User: The surface this antibody Fv covers on the YopE regulator of Yersinia enterocolitica is mostly helical, with some strand and loop. Here are the sequences.

Target: MYSFEQAITQLFQQLSLSIPDTIEPVIGVKVGEFACHITEHPVGQILMFTLPSLDNNNEKETLLSHNIFSQDILKPILSWDEVGGHPVLWNRQPLNNLDNNSLYTQLEMLVQGAERLQTSSLISPPRSFS

Starting Fv: VH: QVQLQESGPGLVKPSETLSLTCTVSGFRVGAYNGHWVRQAPGKGLEWLGVIRDDGSTYYNTPFTSRLTISVDTSKNQFSLKLSSVTAADTAVYYCAREGLLLLSHWGQGTLVTVSS VL: EIVLTQSPDFQSVTPKEKVTITCRASQSVSVHLHWYQQKPDQSPKLLIKHISTLNSGIPSRFSGSGSGTDFTLTINSLEAEDAATYYCQQNDSDPYTFGQGTKLEIK

Co-folded model of the target and the binder:
């Protein structure tokens, strides 16, 4: 059975990151432009999340379409954090069925989801009417 | 969607400098490590070097004196220059993005022929 | 520099058979051993990451195993589209290196 600390140690080895002497309850990993956070929540499950940038002009239907069901259980979910007042992109999986690459795959899926959202928000409509 | 595309002259004369550009989309250059890999006709893959997200570079040992990899963030491009080329430098050149330490996204490759 | 040596260099294989390709590293590469597939006139495609994990969209007939210095790519029921050259690759240390390649052809 994997502990949170063992799972983080394996992930850091795969990322060639130095393993800290003490594993904090919430671990930050920067991937590209995204600050990603990793924690055990609830107990026995690994939660990963990042705060995506959303286009001010995004329609509700476009944002909801990111949450369509998928065969990939690690596909991130876009949610609104009412307390923090910002969107959150996240995924979660059980700790007890991890293999060597499970956290790596979870992080990869989170980053891919964030990139997809960022690419949409980087598209600026033209303002020319000539 | 993450895409990379190589561009540059397909023919270069011996002793001149081979210059290639990788234009990327779906991510910002400089946020990920960018790599160059080449493949001589009928041969295997040869890793040339990397430019990292902090601007540092590492070049494979045979190329340390001839290779320069650089980034242009305003154009969302990274580039390769290989000086003093010979026929041995004839190859298909690929650019690739390293995400999470994996070369998961590659350009389509461009053939560069070194010939008089 | 870490040298990766693949075996065999070339193999002609009947469809539906099991294919095994080996990769030996000159020193330990830890978990940093990956496999790529390259079809003629195409870019390399990431097949297996970190020894044994299939990349997204890769059929389950592909598998990887091994540890330390000795690694194996297995195709459990070869299909015609699997005719390609296969490379192992390490990024445990700079420079990144590839094996010399294993070309699979269909009989």
């Amino acid at each position: 059975m994997y502990s949170f600390e063992q799972a983080i140690t394996q992930l850091f080895q795969q990322l060639s990151l130095s393993i800290p002497d003490t594993i904090e309850p919430v671990i930050g990993v920067k991937v590209g432009e995204f600050a990603c956070h990793i924690t055990e929540h609830p107990v026995g499950q690994i939660l990963m999340f990042t705060l995506p940038s959303l286009d001010n002009n995004n329609e509700k239907e476009t944002l909801l379409s990111h949450n369509i069901f998928s065969q990939d259980i690690l596909k991130p979910i876009l949610s609104w954090d009412e307390v923090g007042g910002h969107p959150v992109l996240w995924n979660r999986q059980p700790l007890n069925n991890l293999d060597n690459n499970s956290l790596y795959t979870q992080l990869e899926m989170l980053v891919q989801g964030a990139e997809r959202l960022q690419t949409s928000s980087l598209i600026s409509p033209p303002r020319s009417f000539s | 969607q993450v895409q990379l595309q190589e561009s540059g002259p397909g023919l270069v004369k011996p002793s001149e400098t081979l210059s290639l550009t990788c234009t990327v989309s779906g991510f910002r250059v400089g946020a990920y490590n960018g790599h160059w890999v080449r493949q001589a006709p009928g041969k295997g893959l040869e890793w040339l070097g990397v430019i990292r997200d902090d601007g540092s570079t590492y070049y494979n040992t045979p190329f340390t004196s001839r290779l320069t990899i650089s980034v242009d963030t305003s154009k969302n491009q990274f580039s390769l220059k290989l000086s003093s080329v010979t026929a041995a430098d004839t190859a298909v050149y690929y650019c690739a993005r390293e995400g999470l330490l994996l070369l998961s996204h590659w350009g389509q490759g461009t053939l560069v022929t070194v010939s008089s | 520099e870490i040298v990766l040596t693949q075996s065999p260099d070339f193999q002609s294989v009947t469809p539906k058979e099991k294919v095994t390709i080996t990769c030996r590293a000159s020193q330990s590469v830890s978990v940093h051993l990956h496999w790529y597939q390259q079809k003629p006139d195409q870019s390399p495609k990431l097949l297996i990451k970190h020894i044994s994990t299939l990349n997204s969209g890769i059929p389950s007939r592909f598998s990887g195993s091994g540890s330390g210095t000795d690694f194996t790519l297995t195709i459990n029921s070869l299909e015609a589209e699997d005719a390609a050259t296969y490379y192992c690759q390490q990024n445990d240390s700079d420079p990144y290196t590839f094996g010399q390649g294993t070309k699979l052809e269909i009989k």

Reply: Every structure and binding outcome here is a prediction from a computed model, not a measurement. Numbering runs sequentially along each chain, with no antibody scheme, and binder residues are marked heavy or light.

User: What are light S30E and H50T likely to do to binding?

Reply: Likely diminish it, so the start remains the running best. They add a negative charge to CDR-L1 and remove a ring from CDR-L2. Neither design has a reliable placement on the target, so contacts cannot explain the loss.

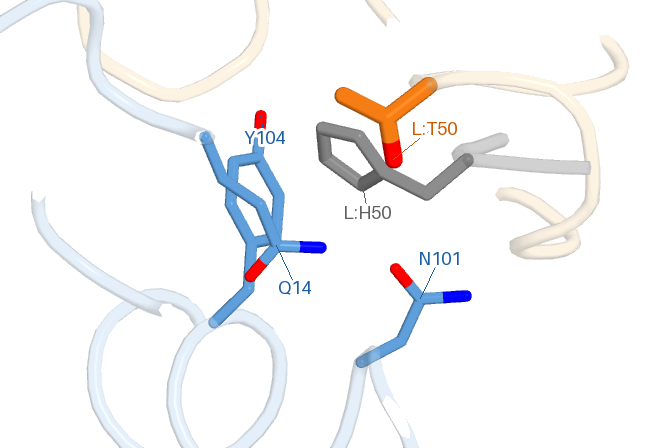
Light H50T near target Gln14, Asn101 and Tyr104, with the old side chain gray, the new one orange and target residues blue. Only one of the repeated predictions is pictured each time, with dashes for its possible hydrogen bonds; the text goes by what most predictions agree on, which may be fewer bonds.

User: Does the heavy L101F candidate bind less well than the running best?

Reply: Yes, it is predicted to bind less well, and is dropped. Phenylalanine brings a larger, rigid side chain to CDR-H3, but the binding geometry is too uncertain to show why that hurts.

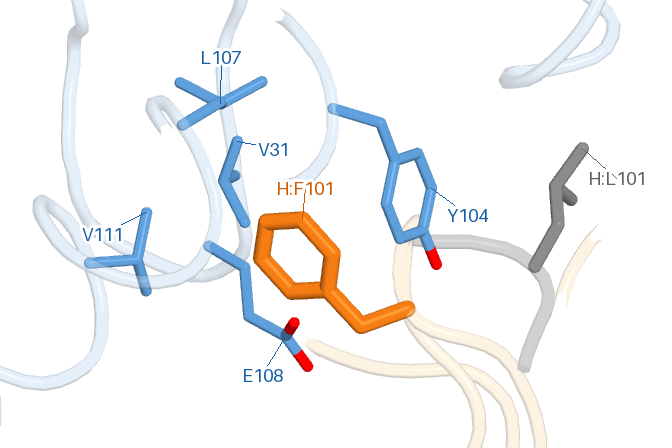
Heavy L101F near target Val31, Tyr104, Leu107, Glu108 and Val111, with the old binder laid onto the new pose.

User: Suppose I introduce heavy R28W and light T53Y. What happens to binding?

Reply: Predicted binding decreases, so neither is kept. Aromatic rings replace a positive charge in CDR-H1 and a small polar group in CDR-L2. With no trustworthy pose, the cause stays open.

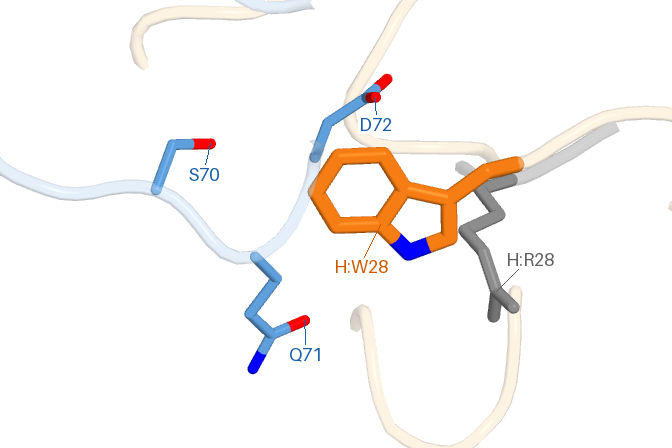
Heavy R28W near target Ser70, Gln71 and Asp72, with the old binder laid onto the new pose.

User: What are heavy G99L and light P95L likely to do?

Reply: Likely enhance binding greatly, making this the running best. The Fv now has a credible pose, in which the backbone of heavy Leu99, in CDR-H3, hydrogen-bonds to target Tyr104. Light Leu95, in CDR-L3, makes no consistent target contact. Replacing a flexible glycine may steady the heavy loop, but the substitutions come together, so neither can take the credit.

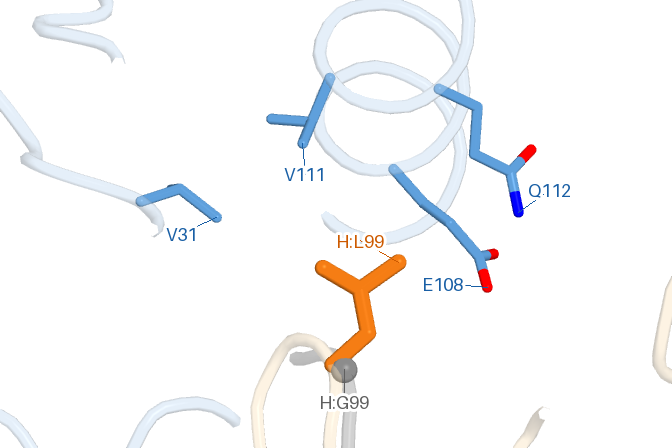
Heavy G99L near target Val31, Glu108, Val111 and Gln112.

User: Does the candidate with heavy L99M and H105L bind less well than the running best?

Reply: No, about as well in the prediction, so the running best stands. Heavy Met99 keeps the backbone hydrogen bond and lies against target Val31 and Val111, suitable partners for a nonpolar chain. Heavy Leu105, also in CDR-H3, loses the histidine's faint touch on target Gln112. Contacts appear elsewhere, including a hydrogen bond from heavy Arg28 to target Ser128, without net benefit.

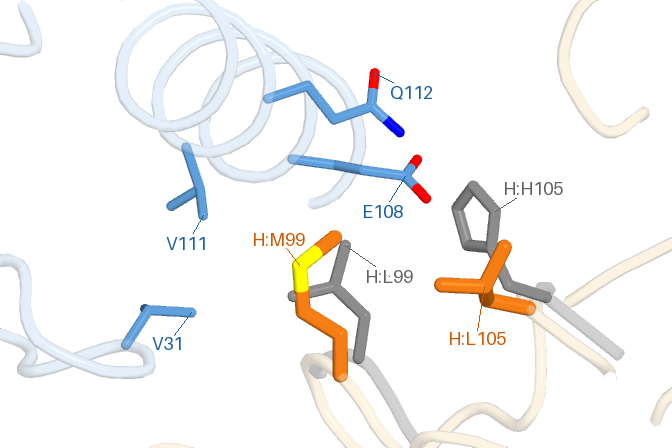
Heavy L99M and H105L near target Val31, Glu108, Val111 and Gln112.

User: What happens if I introduce heavy L99F with light S52D and T53N?

Reply: Modelled binding increases, and all three carry forward. Heavy Phe99 trades the backbone hydrogen bond for packing against target Glu108, Val111 and Gln112, a helical face that a broad ring can cover. In CDR-L2, light Asp52 hydrogen-bonds to target Asn101, where serine had no stable contact. Light Asn53 rests on that same asparagine, whereas threonine only grazed target Thr105. Light His50 also gains a hydrogen bond to the backbone of target Gln14. Either chain could be contributing.

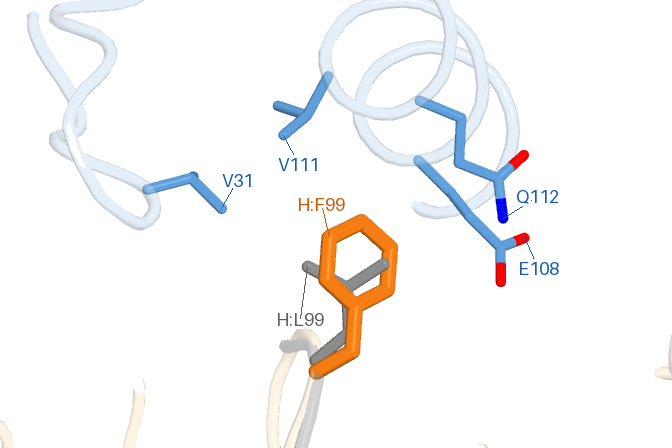
Heavy L99F near target Val31, Glu108, Val111 and Gln112.

User: What are heavy F27Y plus light H50L and N55H likely to do to binding?

Reply: Likely little, and they are not kept. Light Leu50 still sits against target Gln14 and Tyr104 but cannot make histidine's hydrogen bond, and light His32 loses its packing on target Gln14. Heavy position 27 shifts its marginal contact from target Glu115 to Ile123, while light position 55 still skims target Glu108. New heavy-chain packing on target Leu122 and Pro125 may offset the losses.

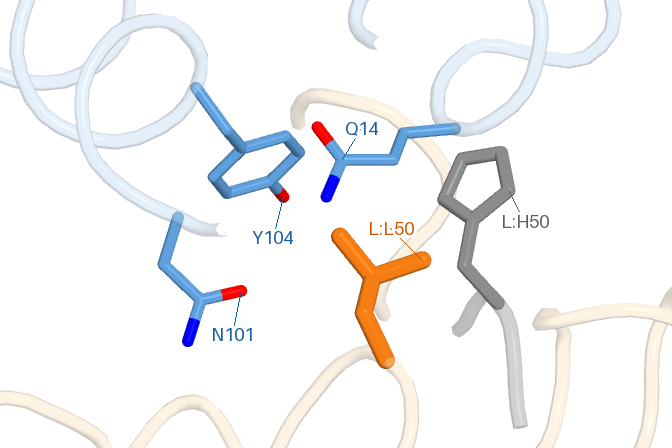
Light H50L near target Gln14, Asn101 and Tyr104.

User: Does the heavy F99L candidate bind less well than the running best?

Reply: Yes, slightly less well by prediction, so phenylalanine stays. Leucine only brushes target Glu108, Val111 and Gln112, where the ring sits snugly, although heavy Gln3 and Gln5 gain contacts near the target's C-terminus. This isolates heavy position 99 and suggests that the ring's fuller packing gives a small advantage.

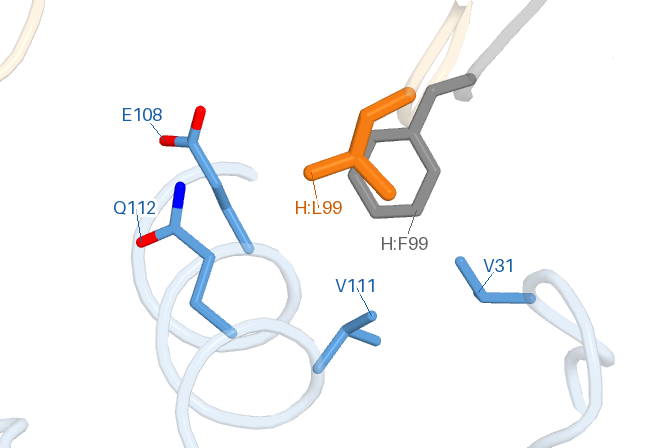
Heavy F99L near target Val31, Glu108, Val111 and Gln112.

User: Say I introduce heavy L102V. What happens?

Reply: Computed binding increases slightly, and this becomes the running best. Leucine and valine at this CDR-H3 position both just graze target Tyr104, so the contacts do not explain the gain. The shorter, beta-branched side chain might suit the loop's shape.

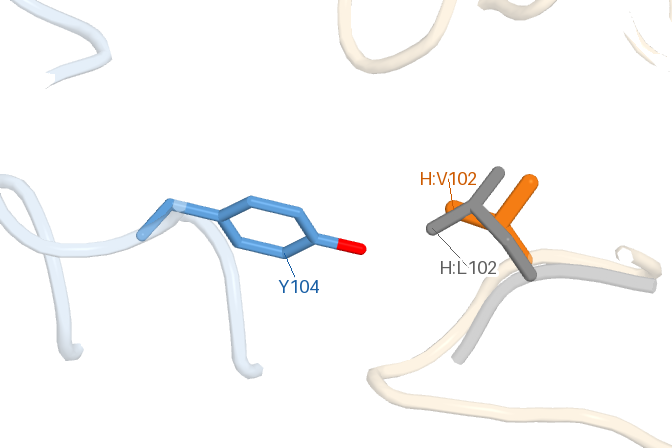
Heavy L102V near target Tyr104.

User: What are heavy A31S and V102L with light H50S likely to do to binding?

Reply: Likely diminish it, leaving the running best unchanged. Heavy Ser31, in CDR-H1, stays against target Gly32 and swaps packing on target Glu33 for a hydrogen bond. Heavy Leu102 meets target Tyr104 more fully than valine does. However, light Ser50 loses histidine's backbone bond to target Gln14 and its packing on target Gln14 and Tyr104, while heavy Leu100 loses contact with target Leu107. Serine may be too small for light position 50, though undoing heavy L102V could also contribute.

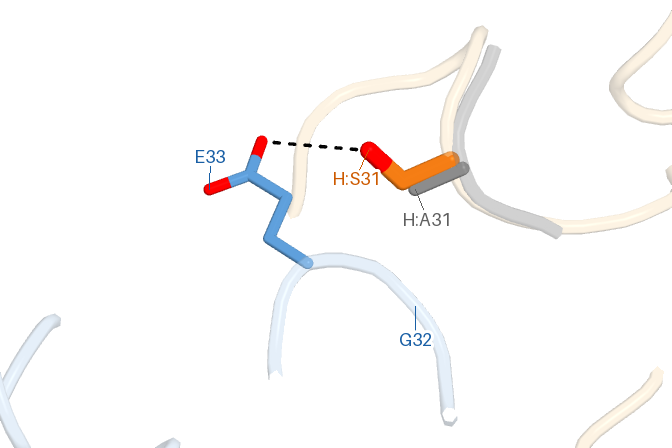
Heavy A31S near target Gly32 and Glu33.

User: Does the light N53D candidate bind less well than the running best?

Reply: No, it is expected to bind about as well, and asparagine stays. Both side chains rest against target Asn101. They are nearly the same shape, which suggests that this contact tolerates a negative charge without gaining from it.

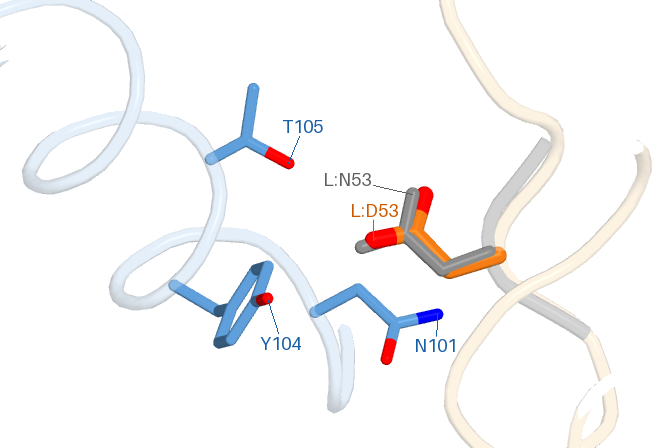
Light N53D near target Asn101, Tyr104 and Thr105.

User: What happens if I introduce heavy Y32M and F99N?

Reply: Predicted binding falls sharply, and both are discarded. Heavy Tyr32, in CDR-H1, lies on target Val31 and Gly32 and hydrogen-bonds to target Glu115, whereas methionine holds no lasting contact. Small, polar heavy Asn99 makes only glancing contacts in place of the ring's packing. Heavy Arg28, Ala31 and Leu100 lose packing too, and new contacts elsewhere do not compensate. Removing both rings probably loosens the center of the interface, but their shares cannot be separated.

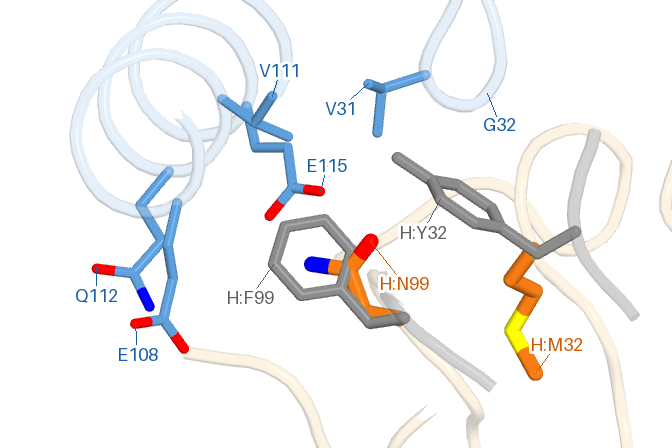
Heavy F99N and Y32M near target Val31, Gly32, Glu108, Val111, Gln112 and Glu115.

User: What are heavy A31R and L100W likely to do to binding?

Reply: Likely diminish it greatly, so the running best holds. Heavy Arg31 keeps alanine's contacts with target Gly32 and Glu33 but brings a positive charge near target Lys30, and heavy Arg28 loses its salt bridge to target Glu33. Heavy Leu100 nestles among target Leu15, Val31, Tyr104, Leu107 and Glu108, with a backbone hydrogen bond to that tyrosine. Tryptophan reaches target Val29 but gives up target Tyr104 and Glu108. Charge repulsion and excess bulk are both plausible causes.

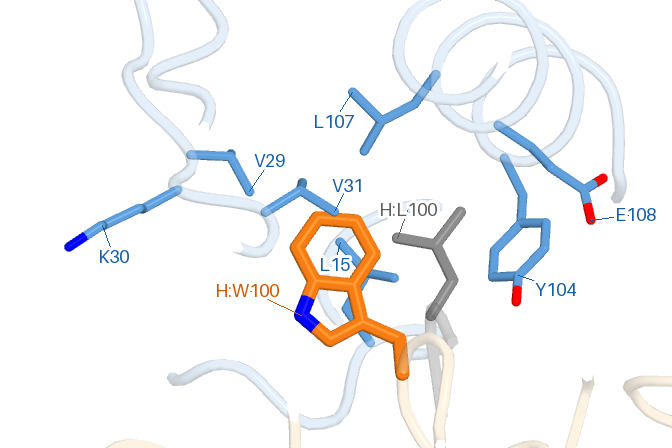
Heavy L100W near target Leu15, Val29, Lys30, Val31, Tyr104, Leu107 and Glu108.

User: Does the heavy L101A candidate bind less well than the running best?

Reply: No, it is predicted to bind slightly better, and is kept. Alanine packs against target Leu15 just as leucine does, so the extra bulk seems unnecessary. That fits the poorer result with phenylalanine here, although that candidate lacks a dependable pose.

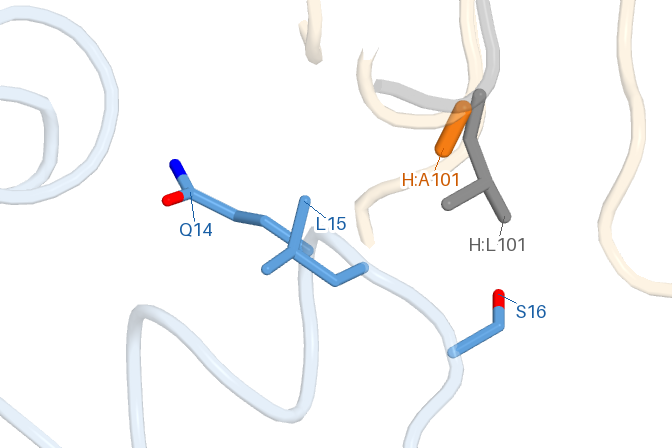
Heavy L101A near target Gln14, Leu15 and Ser16.

User: Which candidate is best overall?

Reply: That last one, which is predicted to bind far better than the start and has a confidently modelled interface. It carries heavy G99F, L101A and L102V with light S52D, T53N and P95L.

Final Fv: VH: QVQLQESGPGLVKPSETLSLTCTVSGFRVGAYNGHWVRQAPGKGLEWLGVIRDDGSTYYNTPFTSRLTISVDTSKNQFSLKLSSVTAADTAVYYCAREFLAVLSHWGQGTLVTVSS VL: EIVLTQSPDFQSVTPKEKVTITCRASQSVSVHLHWYQQKPDQSPKLLIKHIDNLNSGIPSRFSGSGSGTDFTLTINSLEAEDAATYYCQQNDSDLYTFGQGTKLEIK

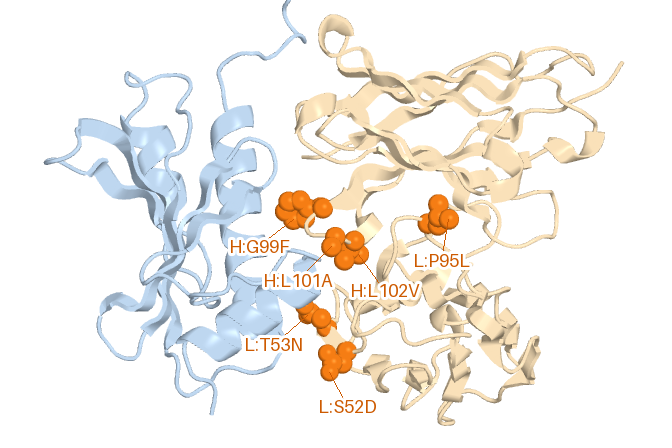
The whole final complex, with the target pale blue, the binder pale orange and side chains that differ from the start as orange spheres.

User: What does this target want from a binder?

Reply: The predictions favor a nonpolar CDR-H3 with well-matched side chains. Heavy Phe99 covers target Glu108, Val111 and Gln112, with leucine a close second. Heavy Leu100 fills the patch around target Leu15, Val31, Tyr104 and Leu107, and the smaller heavy Ala101 and Val102 are each slightly preferred to leucine.

Around that center, heavy Tyr32 supplies a ring for target Val31 and Gly32 and a hydrogen bond to target Glu115. Positive charges meet the target's acids, with heavy Arg97 bridging to Glu115 and light Lys49 to Glu108. Light Ser30, Val31 and His32 engage target Gln13, light His50 spans target Gln14 and Tyr104, and polar light Asp52 and Asn53 meet target Asn101. Several of these roles rest on modelled contacts alone.

The predictions argue against removing the rings at heavy 32 and 99 together, pairing arginine at heavy 31 with tryptophan at heavy 100, and placing phenylalanine at heavy 101. Small polar residues at light 50 also look unfavorable, though they appear only alongside other substitutions.